# A nanobody interface on the helical face of XdhC

On the xanthine dehydrogenase accessory protein XdhC from Alphaproteobacteria, one helical arginine stands out at the site studied here: a long, positively charged side chain on a surface otherwise rich in small alanines. The binder was a nanobody of 116 residues, and both chains are numbered sequentially from their first residue.

Target sequence: MSASSILPPSLPPSPARRSVAPPRAWTESYGVARHPVWLFGAGHVGRALVLALAPLPFALTWCDSREGAFPAHIPANVTPLHHDAPDELVARIPAGAFVLVMSHSHPIDLAVTAAALARDDLPFVGLIGSRTKRARFEKRYRELGIADARIAQLSCPIGIAGITNKDPAIIAAATAAQLLALRETLPHQEITDHA

Starting nanobody: QVQLQESGGGLVQAGGSLRLSCAASGNIKNFFFMGWYRQAPGKEREFVAGIFVAYTYKADSVKGRFTISRDNAKNTVYLQMNSLKPEDTAVYYCAAFDITPAKFYWGQGTQVTVSS

Backbone model:
Amino acid sequence: MSASSILPPSLPPSPARRSVAPPRAWTESYGVARHPVWLFGAGHVGRALVLALAPLPFALTWCDSREGAFPAHIPANVTPLHHDAPDELVARIPAGAFVLVMSHSHPIDLAVTAAALARDDLPFVGLIGSRTKRARFEKRYRELGIADARIAQLSCPIGIAGITNKDPAIIAAATAAQLLALRETLPHQEITDHA
Amino acid sequence: QVQLQESGGGLVQAGGSLRLSCAASGNIKNFFFMGWYRQAPGKEREFVAGIFVAYTYKADSVKGRFTISRDNAKNTVYLQMNSLKPEDTAVYYCAAFDITPAKFYWGQGTQVTVSS
Repeated sequence: MSASSILPPSLPPSPARRSVAPPRAWTESYGVARHPVWLFGAGHVGRALVLALAPLPFALTWCDSREGAFPAHIPANVTPLHHDAPDELVARIPAGAFVLVMSHSHPIDLAVTAAALARDDLPFVGLIGSRTKRARFEKRYRELGIADARIAQLSCPIGIAGITNKDPAIIAAATAAQLLALRETLPHQEITDHA
Repeated sequence: QVQLQESGGGLVQAGGSLRLSCAASGNIKNFFFMGWYRQAPGKEREFVAGIFVAYTYKADSVKGRFTISRDNAKNTVYLQMNSLKPEDTAVYYCAAFDITPAKFYWGQGTQVTVSS
């Protein structure tokens, strides 16, 4: 069961097309790396975001502390992962991954974001929430010894400036666009397609 | 009720080492966060090093010199302090943070004095 049995052969890049076609664009088509995203929360916004990210070049790990929270049907690029203490999963997140937090519980949101911000190798940590929630969390981050530069890098609210509608599908679309923009700024070697 | 007890402080010459211990008793559980803070005379309490279950991190001022670790069997967290400097002189406090309810627990503190 291998991709090699159904692949049209990569066009022979050595013949006449080396100087005309952008060979790297075709290579990227065949080997577009899916960027790791760790999504914490299987509520309404989390479900909308999984759907929005499904056709995009991401590999999602979808975490929730409630074993029964995941829907029966999950896109192929999404791996559900139940864990009673979701903050413990943060140590397993690969360097360079994007982290999104939108759980059912403010204590869980704080635990996961604090642990992620304490790492210096996660380029994006996003949190669903109000400016009031952000202010409360920032106080706790400082008390936990998280550096001010990392606290300033927290994306809360998530999404694109100018989109303030709170419909889960709209939040998900705005957040997907935000992640795509960030993915385009990453060096090639930070994106892995190794399983 | 959670109680934290520090030990291992004392007087040491610059360049020396100390190992602080913090034993948790009472409601025995794995805290989301445990860490070390210090307060020098006339200064605010400041973060030194912390551990989120399996991930450790530390303040820039002690990078390369201090290491935090834990022993789950003893419900104890350790701070190994190497290459001590006079500016490390402070009262060192162990802290734990519980998420539900969101609450810090603090030890009584242990004095570390580094002579020049």

That arginine is Arg140. Around it lie the target's Leu110, Glu143 and Leu144, with Pro107, Ala111, Ala114, Ala115 and Ala118 forming a greasy, shallow strip and Asp87 at its edge. In the starting model, the nanobody covered this surface with Phe32 and Phe33 from CDR1, Phe52, Val53, Tyr55 and Tyr57 from CDR2, and Phe97, Ile99 and Phe104 from CDR3. Framework residues Tyr37 and Phe47 reached Glu143 and Gly145. Nothing reported here has been tested at the bench; the structures and the outcomes alike are computed predictions. Each round altered the template, meaning the best design so far.

Round 1. The substitution was Phe97Pro, in CDR3. Should it have been adopted, the target was predicted to be held more weakly, so the template stayed as it was. Phe97 had lain against the target's Leu110, Arg140 and Leu144. With proline, the model gave no reliable placement for the residue. Proline is smaller and lacks the aromatic ring, which may have left this surface poorly covered.

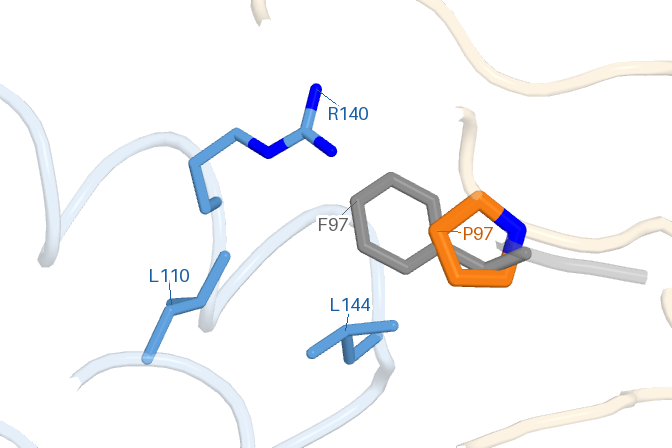
Close-up of Phe97Pro with the target's Leu110, Arg140 and Leu144; the old side chain is gray, the new one orange and the target's residues blue. Only one of the repeated predictions is pictured each time, with dashes for its possible hydrogen bonds; a bond that most other predictions lack is treated as absent in the text.

Round 2. The substitution was Phe52Leu, in CDR2. With it in place, predicted binding rose, and leucine entered the template. Phe52 had packed against the target's Ala114, Ala115 and Ala118; Leu52 made only light contact with the same three. Elsewhere, Phe32 gained Ala114 and Val53 gained Asp87, while Phe97 lost Leu110. A smaller side chain may suit a surface of alanines, but the contacts alone do not clearly explain the gain.

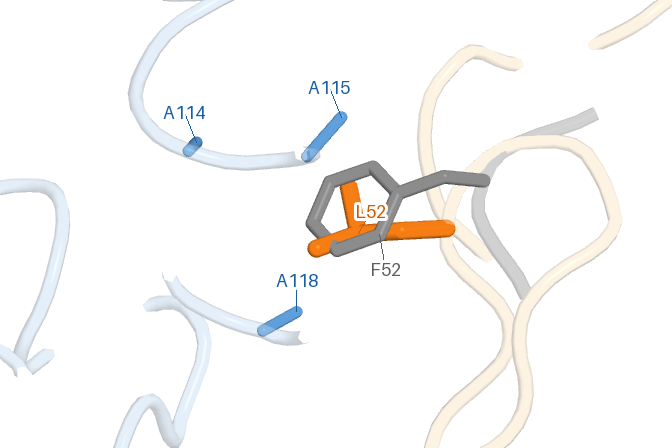
Close-up of Phe52Leu with the target's Ala114, Ala115 and Ala118.

Round 3. The substitution was Ile99Ser, in CDR3. The variant was scored against the template, and its predicted binding was judged far worse; isoleucine was kept. Ile99 had packed against the target's Pro107, Leu110 and Ala111, an entirely nonpolar group. The model could not place Ser99 with confidence. A short, polar side chain probably could not replace the greasy contact made by isoleucine.

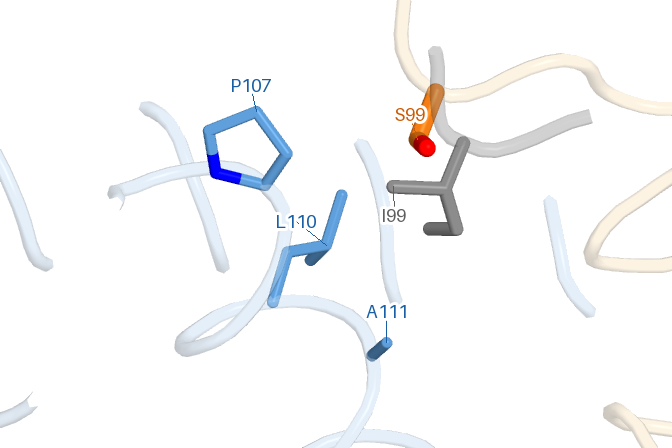
Close-up of Ile99Ser with the target's Pro107, Leu110 and Ala111.

Round 4. The substitution was Phe104His, in CDR3. Had it been adopted, the target was expected to be held much more weakly, and the template was unchanged. Phe104 had rested on the target's Glu143 and Leu144. His104 had no dependable position in the model. Histidine keeps an aromatic ring but is more polar, which may have cost it the contact with Leu144.

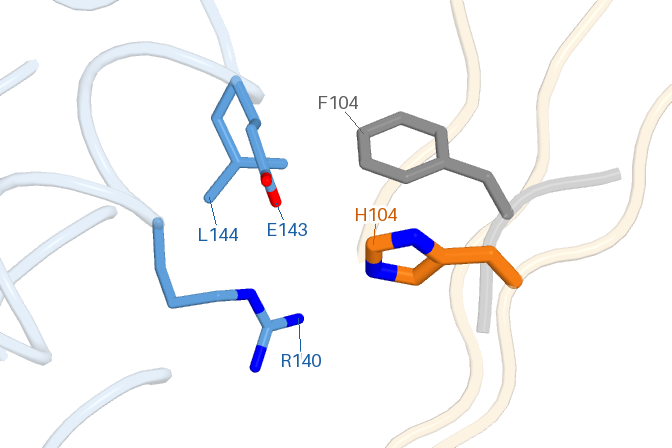
Close-up of Phe104His with the target's Arg140, Glu143 and Leu144.

Round 5. The substitution was Tyr55Arg, in CDR2. With arginine in place, predicted binding fell sharply, and tyrosine was retained. Tyr55 had packed against the target's Ala118 and Arg119. The new side chain could not be located reliably. One plausible reason is charge: arginine brought a second positive group close to the target's Arg119.

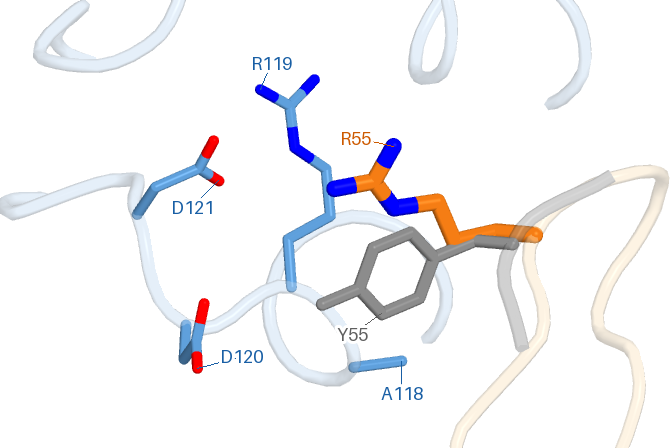
Close-up of Tyr55Arg with the target's Ala118, Arg119, Asp120 and Asp121.

Round 6. The substitution was Tyr57Ser, in CDR2. The variant was compared with the template, and its binding was predicted to be worse; tyrosine stayed. Tyr57 had packed against the target's Ala118 and Gly145, and its side chain had formed a hydrogen bond with the backbone of Leu144. For Ser57 the model offered no trustworthy arrangement. Serine is probably too small to cover the same nonpolar surface.

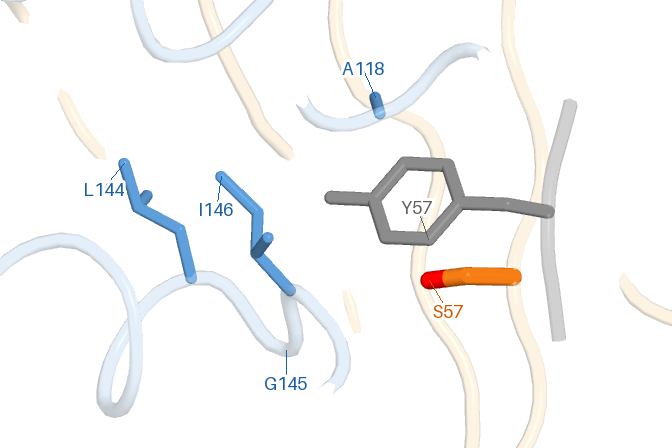
Close-up of Tyr57Ser with the target's Ala118, Leu144, Gly145 and Ile146.

Round 7. The substitution was Phe104Leu, returning to the CDR3 position of round 4. If adopted, it was predicted to leave the target held much more weakly, so phenylalanine remained. The residue being replaced still packed against the target's Glu143 and Leu144, and Leu104 settled into no clear pose. Leucine is greasy but has no ring. Taken with the histidine result, this suggests that the position needs a side chain both aromatic and nonpolar.

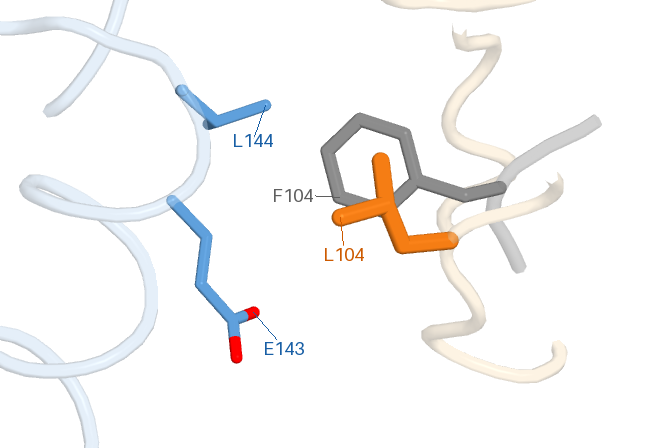
Close-up of Phe104Leu with the target's Glu143 and Leu144.

Round 8. Two substitutions were made together: Tyr57Leu in CDR2 and Lys103Glu in CDR3. With both in place, predicted binding rose by a large margin, and both joined the template. Leu57 kept the packing on the target's Ala118 but gave up Gly145 and the hydrogen bond to the backbone of Leu144. Neither Lys103 nor Glu103 touched the target steadily. Nearby, Leu52 gained Ala115, Leu144 and Ile146, while Val53 lost Asp87 and Glu88. The smaller Leu57 may have given Leu52 room, but the two substitutions were never separated, so neither can be credited alone.

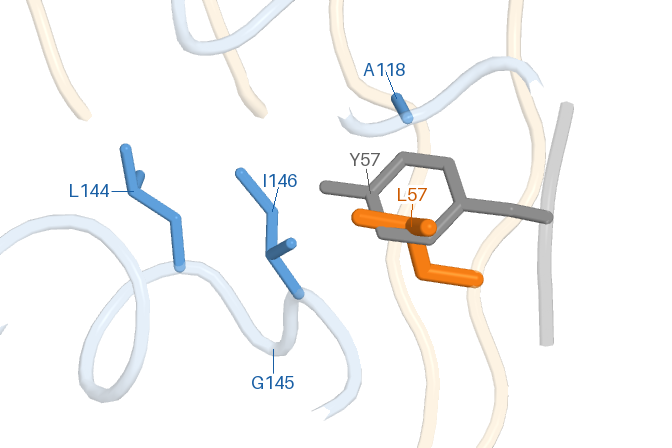
Close-up of Tyr57Leu with the target's Ala118, Leu144, Gly145 and Ile146.

Round 9. The substitution was Ala102Glu, in CDR3. The variant was scored against the template, and its predicted binding was judged better; glutamate was carried forward. Before the change, residue 102 had met the target's Arg140 only through a hydrogen bond from its own backbone. Glu102 instead packed against Leu110 and Arg140 and formed a salt bridge with Arg140. The pairing of opposite charges is the likely source of the gain.

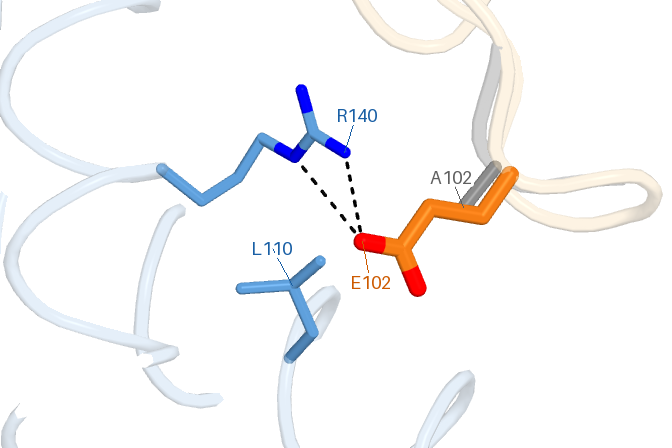
Close-up of Ala102Glu with the target's Leu110 and Arg140.

Round 10. The substitution was Tyr55Gln, at the CDR2 position of round 5. Had it been adopted, the target was expected to be held about equally tightly, and the template kept tyrosine. Tyr55 had packed against the target's Ala118 and Arg119, and its side chain had also formed a hydrogen bond with the backbone of Ala91. Gln55 lost that bond but kept both packing contacts. Being uncharged, glutamine may have avoided the problem suspected for arginine.

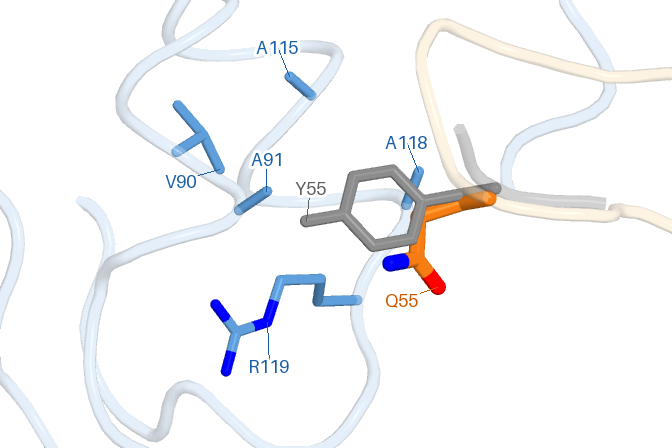
Close-up of Tyr55Gln with the target's Val90, Ala91, Ala115, Ala118 and Arg119.

Round 11. The substitution was Phe32Leu, in CDR1. With leucine in place, predicted binding stayed about level, and the template was not changed. Phe32 had packed against the target's Asp87, Ala111 and Ala114; Leu32 held the first two. Val53 gained Ala115 and Leu57 gained Ile146, while Ile99 lost Leu110. Leucine is also nonpolar, so it may have served nearly as well here.

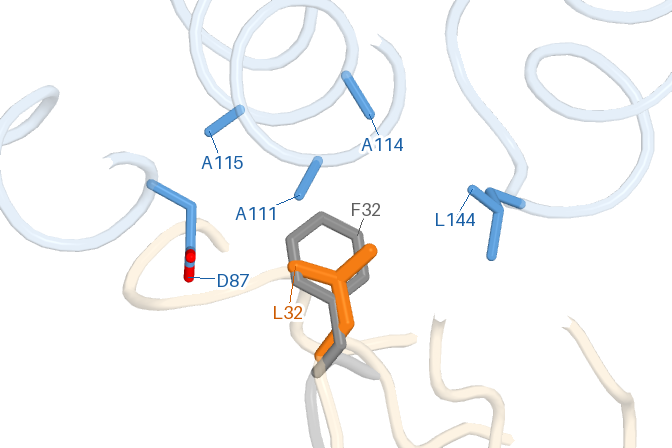
Close-up of Phe32Leu with the target's Asp87, Ala111, Ala114, Ala115 and Leu144.

Round 12. Two CDR3 substitutions were made together: Phe97Tyr and Phe104Tyr. The double variant was set against the template, and its binding was predicted to be worse; both phenylalanines stayed. Phe97 had packed against the target's Leu110, Arg140 and Leu144, whereas Tyr97 kept only a hydrogen bond to Arg140. Phe104 had covered Arg140, Glu143 and Leu144, whereas Tyr104 kept Arg140 alone. Phe47 gained Leu144, but Leu52, Tyr55 and Ile99 each lost a contact. The added polar groups may have disfavored the nonpolar contacts, though the pair cannot show which tyrosine mattered more.

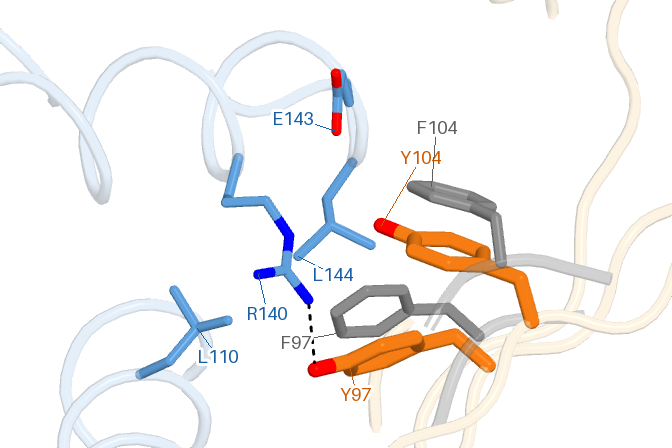
Close-up of Phe97Tyr and Phe104Tyr with the target's Leu110, Arg140, Glu143 and Leu144.

Round 13. The substitution was Phe33Leu, in CDR1. Adopting it was predicted to leave the target held about as tightly as before, so phenylalanine was kept. Phe33 had packed against the target's Leu144, and Leu33 did the same. Phe47 gained Leu144, while Phe104 lost it and Ile99 lost Pro107. Either nonpolar side chain seems able to meet Leu144 from this position.

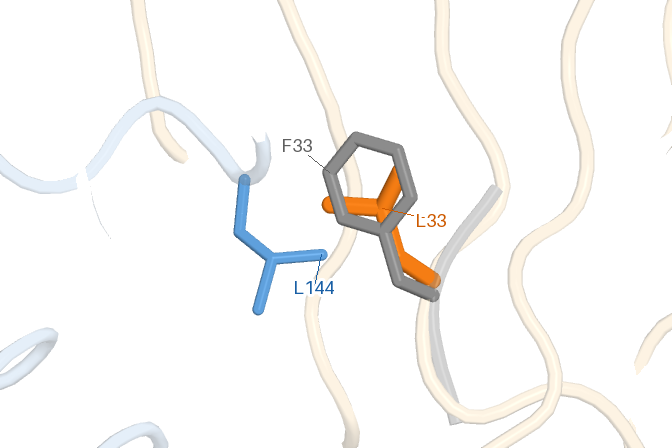
Close-up of Phe33Leu with the target's Leu144.

Round 14. The substitution was Ile99Gly, at the CDR3 position of round 3. With glycine in place, predicted binding fell steeply, and isoleucine remained. Ile99 had covered the target's Pro107, Leu110 and Ala111; Gly99 kept no more than a faint contact with Pro107. Tyr55 also lost its hydrogen bond to Ala91, and Glu102 lost its packing on Arg140. Glycine has no side chain to fill the nonpolar surface, which probably explains much of the fall.

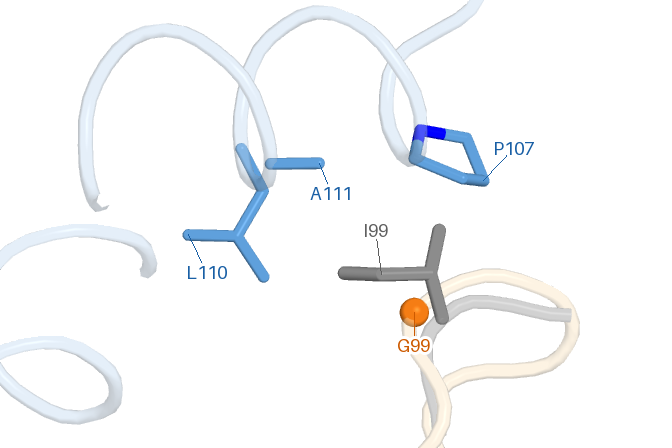
Close-up of Ile99Gly with the target's Pro107, Leu110 and Ala111.

Round 15. The substitution was Leu57Trp, in CDR2. The variant was measured computationally against the template, and its predicted binding was judged worse; leucine was kept. Trp57 still packed against the target's Ala118 and added hydrogen bonds to the backbone of Leu144 and Gly145. Phe47 gained Leu144, and Tyr55 gained a bond to the backbone of Ala118. However, Leu52 lost Ala114, Leu144 and Ile146. The bulk of tryptophan may have crowded out its neighbor, at a cost the new bonds did not repay.

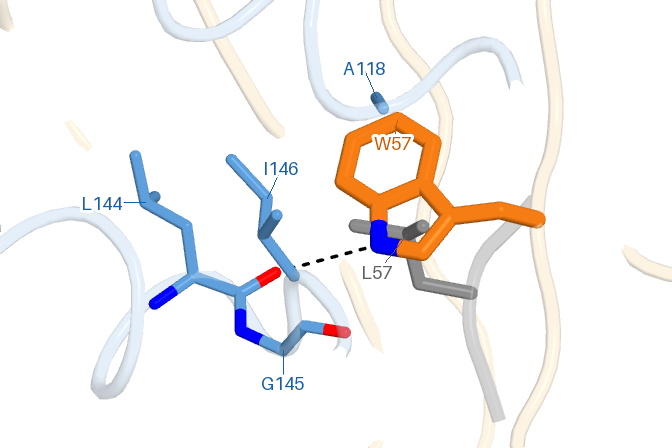
Close-up of Leu57Trp with the target's Ala118, Leu144, Gly145 and Ile146.

The overall best was therefore the template set in round 9, carrying Phe52Leu, Tyr57Leu, Ala102Glu and Lys103Glu. It was predicted to bind far better than the starting nanobody, through an interface modelled with confidence.

Final nanobody: QVQLQESGGGLVQAGGSLRLSCAASGNIKNFFFMGWYRQAPGKEREFVAGILVAYTLKADSVKGRFTISRDNAKNTVYLQMNSLKPEDTAVYYCAAFDITPEEFYWGQGTQVTVSS

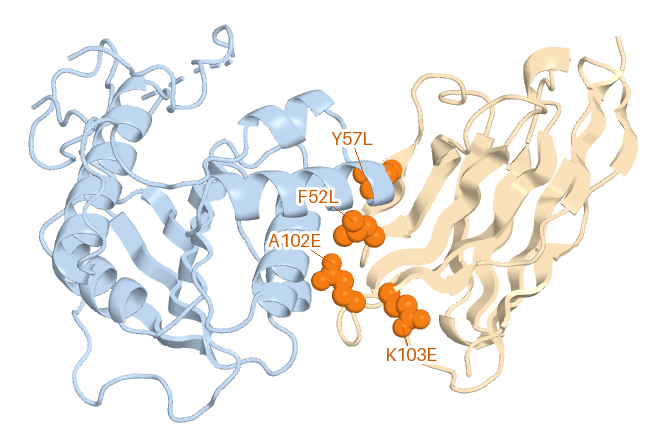
The whole final complex, with the target in pale blue, the binder in pale orange and the side chains that differ from the start shown as orange spheres.

What this target wants from a binder, as far as the predictions go, is a mostly nonpolar surface with one well-placed negative charge. They favored a substantial greasy side chain at position 99, facing Pro107, Leu110 and Ala111; serine and glycine both failed badly there. At 104 they favored phenylalanine over histidine and leucine, and at 97 phenylalanine over proline. Tyrosine at 97 and 104 was tried only as a pair, so its effect at either position remains open.

Against the alanines, the predictions favored leucine over phenylalanine at 52. At 57, serine did worse than tyrosine and tryptophan worse than leucine, but leucine's own advantage over tyrosine is uncertain because it arrived with Lys103Glu. Glutamate at 102 suited Arg140. Positions 32 and 33 accepted phenylalanine or leucine, and 55 accepted tyrosine or glutamine but not arginine. The changes to avoid were those that stripped nonpolar bulk from 99, put a positive charge at 55, or crowded Leu52 for the sake of extra hydrogen bonds.